User: The target is the FDX-ACB domain of the phenylalanine--tRNA ligase beta subunit from Rhodopirellula baltica: SSFPSIQRDLNLVLPESVRWNELAGLVRKAAKERLADLTYRETYRNEKVDGPNKKRVLFSMELQSQTETLSGGDADSIINELVASCEKQLEAVLLR

The starting antibody Fv, with heavy (HC) and light (LC) chains each numbered sequentially, is: VH: QVQLQESGPGLVKPSETLSLTCTVSGFSLNYYYLHWVRQAPGKGLEWLGVITDSGKTYYNTPFTSRLTISVDTSKNQFSLKLSSVTAADTAVYYCAREYSTSLDHWGQGTLVTVSS VL: EIVLTQSPDFQSVTPKEKVTITCRASQSVSILLHWYQQKPDQSPKLLIKHADTLASGIPSRFSGSGSGTDFTLTINSLEAEDAATYYCQQYLGQPWTFGQGTKLEIK

Folding the sequences together gives this model.
Amino acid sequence: SSFPSIQRDLNLVLPESVRWNELAGLVRKAAKERLADLTYRETYRNEKVDGPNKKRVLFSMELQSQTETLSGGDADSIINELVASCEKQLEAVLLR
Amino acid sequence: QVQLQESGPGLVKPSETLSLTCTVSGFSLNYYYLHWVRQAPGKGLEWLGVITDSGKTYYNTPFTSRLTISVDTSKNQFSLKLSSVTAADTAVYYCAREYSTSLDHWGQGTLVTVSS
Amino acid sequence: EIVLTQSPDFQSVTPKEKVTITCRASQSVSILLHWYQQKPDQSPKLLIKHADTLASGIPSRFSGSGSGTDFTLTINSLEAEDAATYYCQQYLGQPWTFGQGTKLEIK
């Protein structure tokens, strides 16, 4: 695609048992053809805040349309759908 | 425990600036999106705007020229200023915290009346 | 702007009845819709997230369903304490918008 991309960094708290491939699968479903790249960044933990058996996963999405320039609002809508799916299916919550 | 509480003058004269603060406790406001919502007497909820964790603001369309939302992290406060008020701005004003896309905690609300 | 239209505006209901409130969006919002409950003289309280997920501490008599443009909030055996105004709210994008509200009163 010749259109500009938008990068979004996400930080999720989710159960230790969730594997990266499960999360990545939901990212692909939410963004579909608009996902230009998906990059795992880091896993870290804060048991005092999150409780036991939780981890934090930081990752980046590059979002891009094949037919137009995505707006920041378009990107935000994709992120919101992803967060809803992750909360329902993985017990994940978004950290800012 | 997470708490938010609005404060400010309950009476504001037309054409003046409505100014409110929301004092928070139980969380660091640097890590949350923070919203203002209002409700005219007997009416529904109206979203006013949000300030992000990085300090960027987004305002509902009718308020883009009159609304300012800001944060003072040293005081655990964020604020609303609404300029050039009229009677139509009479409402209960709520501050709310956004956690994982939802407004999970709200202040108790404060009534602001715009009257001579 | 995404307009949310609730139905009905007002309903008088009997305890233990099943109550259904609808919310229709002017365009698809996927599942990106929350429900809030506001009891008389109180601030709103988060009730349902993401169309169908109960918020923490919410009784199981509440449920939500729907996607796209048509959403439903159901109270499966009304309690007297459920007398309140209910609002749907979309978060697909800014500005966030609320429905006009549905007021439930107990008879």

Model: All structures and binding outcomes here come from computation, not experiment.

User: The first step changes HC Thr101, which touches target Val83, to Val, and HC Ser102, which has no steady contact, to Tyr. What happens?

Model: Computed binding goes up, making this the current lead. HC Val101 still touches target Val83, and HC Tyr102 hydrogen-bonds to target Glu87, although HC Ser100 loses its own bond there. A better hydrophobic match or tyrosine's longer reach could be responsible.

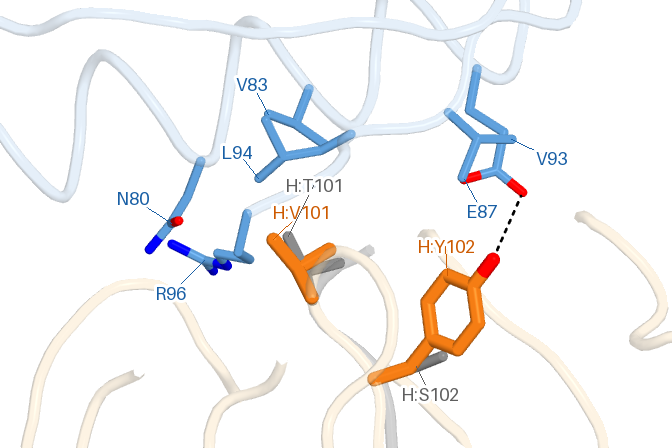
HC Thr101 to Val and Ser102 to Tyr near target Val83 and Glu87, with old side chains gray, new ones orange and target residues blue. These views use one predicted model apiece and draw its polar contacts as dashes; the text goes by what most predictions agree on, which may be fewer bonds.

User: Next come HC Tyr31 to Glu, HC Tyr102 to Met and LC Thr53 to Arg. On the target, the old residues respectively graze Arg96, bond to Glu87 and graze Lys88.

Model: Predicted affinity falls sharply. The antibody docks differently, with LC Arg53 pairing with target Asp9. Methionine cannot replace tyrosine's hydroxyl bond, which may contribute.

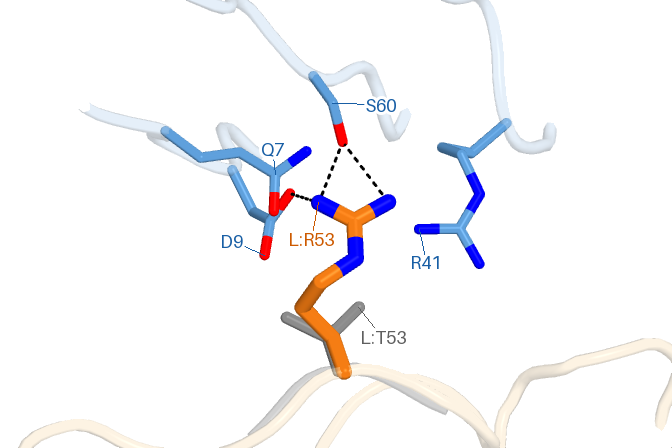
LC Thr53 to Arg, with target Gln7, Asp9, Arg41 and Ser60.

User: What about HC Asn30 to Arg, Glu98 to Gln and Ser100 to Asn? The first has no steady contact; the others hold target Arg96 by a salt bridge and a backbone hydrogen bond.

Model: This is expected to be a much weaker binder. No reliable pose emerges, though neutralizing Arg96's charged partner is a plausible cost.

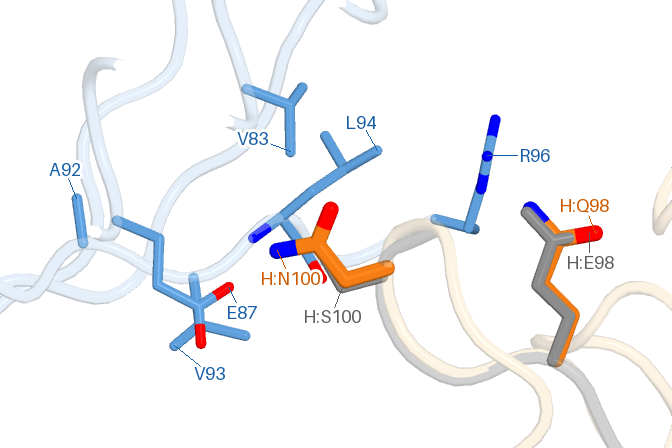
HC Ser100 to Asn and Glu98 to Gln, overlaid near target Glu87 and Arg96.

User: And HC Tyr31 to His, HC Asp53 to Glu and LC Ser30 to Arg? Both HC residues skim target Arg96, and the serine skims target Glu81.

Model: Computed binding drops steeply. The antibody's placement is uncertain, so contacts cannot explain why.

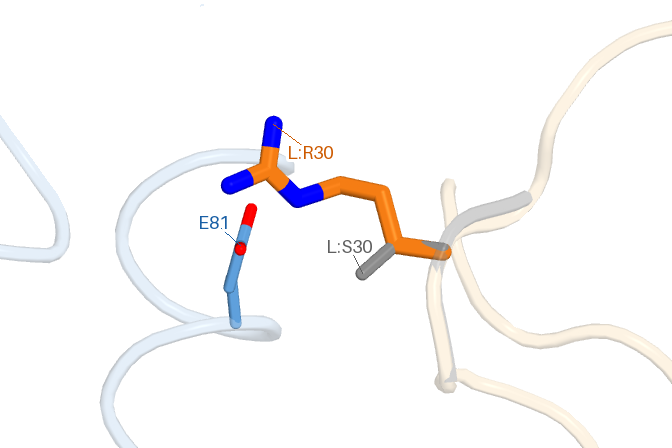
LC Ser30 to Arg, overlaid beside target Glu81.

User: Consider HC Tyr31 to Phe, LC Leu32 to Ile and LC Asp52 to Glu. On the target, the tyrosine brushes Arg96, the leucine rests against Asn80 and Glu81, and the aspartate pairs with Lys88.

Model: These edits are predicted to diminish binding greatly. There is no trustworthy structure, but since the chemistry changes little, side-chain shape and length may matter.

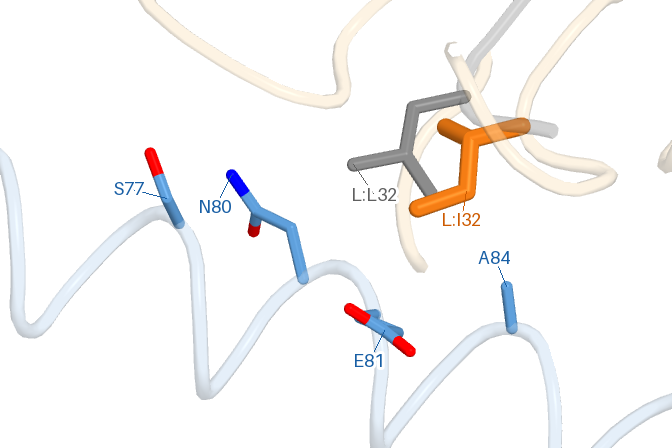
LC Leu32 to Ile, with target Asn80 and Glu81.

User: How about HC Tyr31 to Trp, HC Ser100 to Val and LC His50 to Trp? The tyrosine grazes target Arg96, and the serine's backbone bonds to it. The histidine touches target Ala84 and Lys88 and hydrogen-bonds to Glu87.

Model: They are expected to hurt badly. The pose changes, and none of the new residues makes steady contact. Tryptophan may be too bulky for histidine's place against the helix.

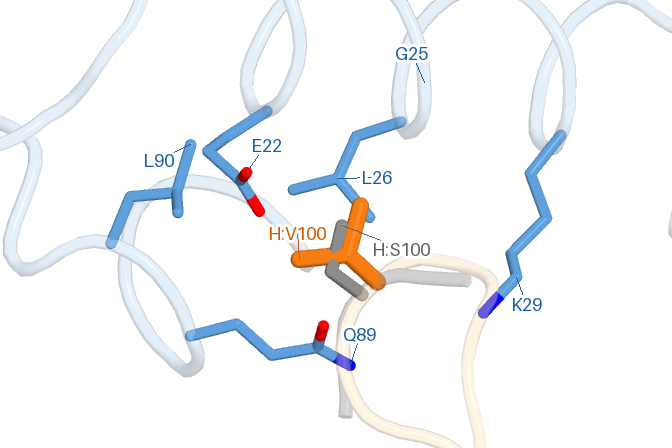
HC Ser100 to Val, with target Glu22, Leu26 and Lys29.

User: The next step is HC Ser100 to Asn, LC Gly93 to Ser and LC Gln94 to Arg. Only HC Ser100 has a steady contact, its backbone bond to target Arg96.

Model: Predicted affinity rises, and this becomes the current lead. HC Asn100 hydrogen-bonds to target Glu87 and the Leu94 backbone, LC Arg94 forms a salt bridge with target Asp76, and LC Ser93 just reaches target Ser77. The new polar pairings probably help. The same asparagine appears in the third step, suggesting that its companion edits cause that loss.

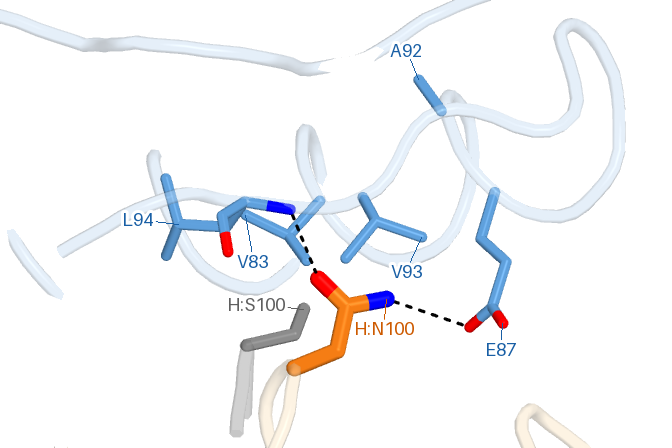
HC Ser100 to Asn, with target Glu87, Val93 and Leu94.

User: What of LC Ile31 to Thr and Leu32 to Ile? The first lies against target Ala84 and Lys88, the second against Asn80 and Glu81.

Model: Computed binding goes far down. LC Thr31 has no steady contact, and LC Ile32 keeps only Glu81. These shorter or differently branched side chains probably cover the helix less well.

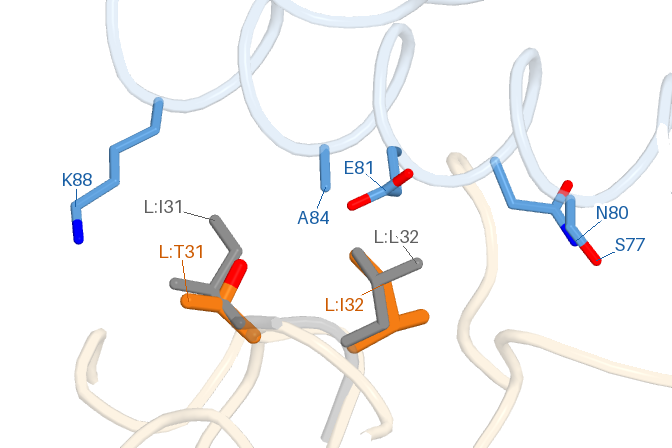
LC Ile31 to Thr and Leu32 to Ile, with target Asn80, Glu81, Ala84 and Lys88.

User: And HC Tyr33 to Glu with HC Glu98 to Asp? The tyrosine lies against target Arg96 and hydrogen-bonds to it, while the glutamate supplies a salt bridge.

Model: The pair is predicted to diminish binding severely. In an altered pose, HC Glu33 touches Arg96 without a hydrogen bond, and HC Asp98 has no steady partner, perhaps because it is too short.

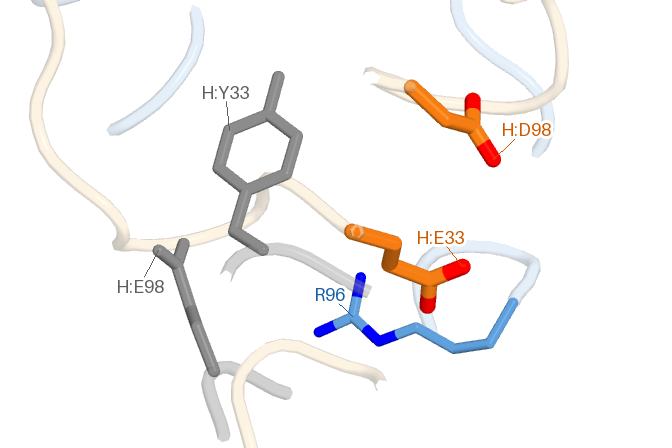
HC Tyr33 to Glu and Glu98 to Asp, with target Arg96.

User: What does LC Tyr91 to Ala do? Its backbone hydrogen-bonds to target Asn80.

Model: It is predicted to boost binding and joins the current lead. The backbone bond survives, needing no ring. HC Asp53 gains contact with target Arg96, and HC Asn100 settles against target Val83 and Glu87, while LC Ile31 and His50 leave target Lys88. Removing bulk may let the antibody seat better.

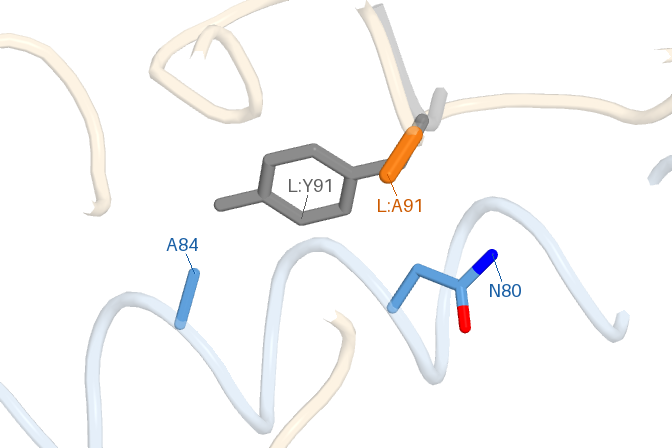
LC Tyr91 to Ala, with target Asn80 and Ala84.

User: Then HC Asn100 to Val? The asparagine now touches target Val83 and hydrogen-bonds to Glu87 and the backbones of Ala92 and Leu94.

Model: Predicted affinity falls. Valine touches target Val83 and Leu94, but its side chain cannot form those hydrogen bonds, the likely cause.

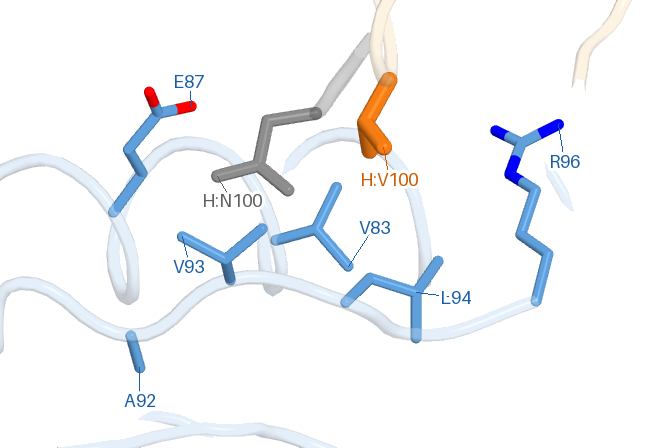
HC Asn100 to Val, with target Val83, Glu87, Ala92 and Leu94.

User: What about HC Tyr33 to Glu alone, replacing the ring that touches and bonds to target Arg96?

Model: This is expected to be a far weaker binder. The pose shifts, and the glutamate touches Arg96 without forming a salt bridge. An opposite charge apparently cannot substitute for the ring and its hydroxyl.

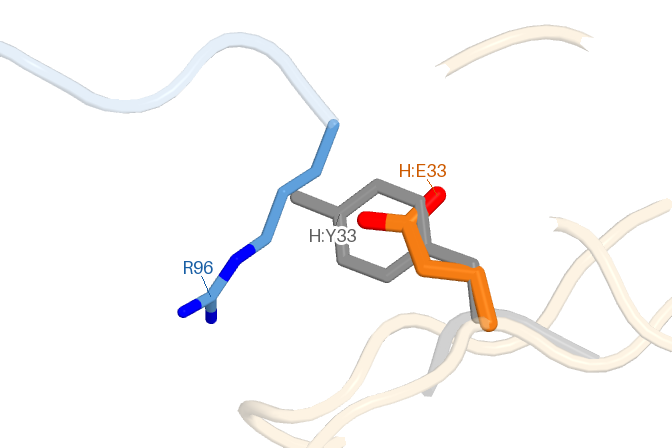
HC Tyr33 to Glu, with target Arg96.

User: Take HC Tyr33 to Arg, HC Asp53 to Arg and LC Leu32 to Phe. Both HC residues contact target Arg96; the leucine covers target Asn80, Glu81 and Ala84.

Model: Computed binding goes down sharply, and no dependable pose is found. Repulsion from Arg96 and crowding at the helix are both possible.

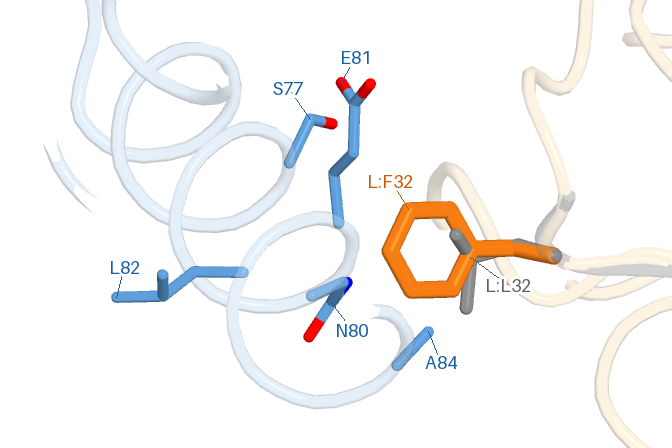
LC Leu32 to Phe, overlaid near target Asn80, Glu81 and Ala84.

User: And HC Tyr33 to Glu with HC Asn100 to Tyr? The former bonds to target Arg96, the latter to Glu87, Ala92 and Leu94.

Model: The combination is expected to hurt greatly, and its placement is unresolved. The glutamate edit is very costly alone, so the new tyrosine's share is unknown.

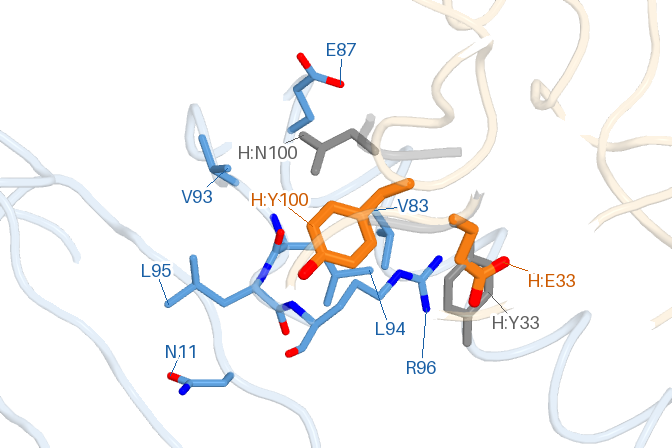
HC Tyr33 to Glu and Asn100 to Tyr, overlaid near target Glu87, Leu94 and Arg96.

User: How do HC Tyr31 to Pro, Tyr58 to Ile and Asn100 to Leu fare? The tyrosines graze target Arg96 and Asp76 respectively, and the asparagine makes those same bonds.

Model: Predicted affinity falls a long way. HC Pro31 gains a backbone bond to Arg96, but HC Tyr33 loses its bond there, and HC Ile58 makes no steady contact. HC Leu100 touches target Val83, Val93 and Arg96 without hydrogen bonds, probably sharing valine's shortcoming.

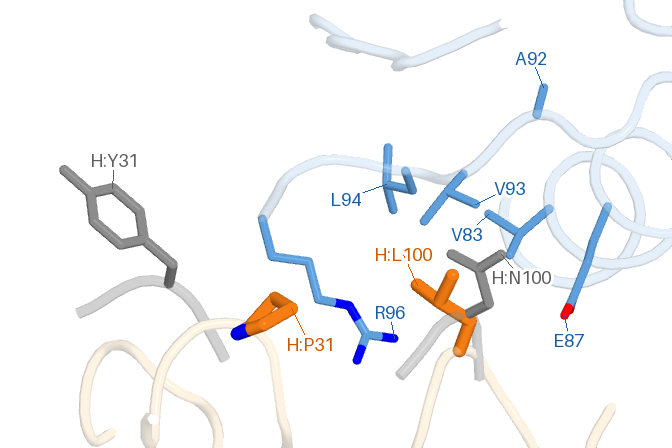
HC Asn100 to Leu and Tyr31 to Pro, with target Val83, Val93 and Arg96.

User: Which design comes out best?

Model: The current lead, from the tenth step: VH: QVQLQESGPGLVKPSETLSLTCTVSGFSLNYYYLHWVRQAPGKGLEWLGVITDSGKTYYNTPFTSRLTISVDTSKNQFSLKLSSVTAADTAVYYCAREYNVYLDHWGQGTLVTVSS VL: EIVLTQSPDFQSVTPKEKVTITCRASQSVSILLHWYQQKPDQSPKLLIKHADTLASGIPSRFSGSGSGTDFTLTINSLEAEDAATYYCQQALSRPWTFGQGTKLEIK

It carries HC Ser100 to Asn, Thr101 to Val and Ser102 to Tyr, plus LC Tyr91 to Ala, Gly93 to Ser and Gln94 to Arg. Its interface is confidently modelled, and predicted binding is far stronger than at the start.

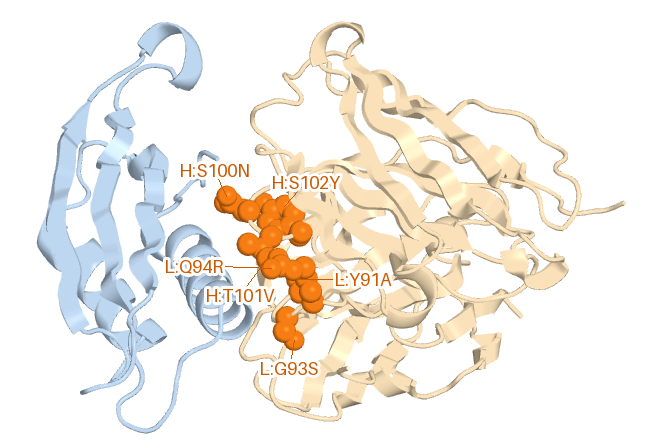
The final complex, with the target pale blue, the binder pale orange and changed side chains as orange spheres.

User: What does this target want from a binder?

Model: The predictions favor holding target Arg96 with tyrosine at HC 33 and acidic side chains at HC 53 and 98. Target Glu87 suits hydrogen-bond donors and positive charge, supplied by HC Asn100, HC Tyr102, LC His50 and LC Lys49. The asparagine also bonds to the target's loop backbone, near where HC Tyr99 meets target Val93.

Along the helix, they favor aliphatic HC Val101, LC Ile31 and LC Leu32, flanked by salt bridges from LC Arg94 to target Asp76 and LC Asp52 to target Lys88. LC 91 and 92 bond through their backbones, and small alanine is preferred to tyrosine at LC 91.

Single edits argue against glutamate at HC 33 and valine at HC 100. Combined edits warn, less specifically, against altering HC Glu98, reshaping LC Ile31 and Leu32, or placing positive charge beside target Arg96.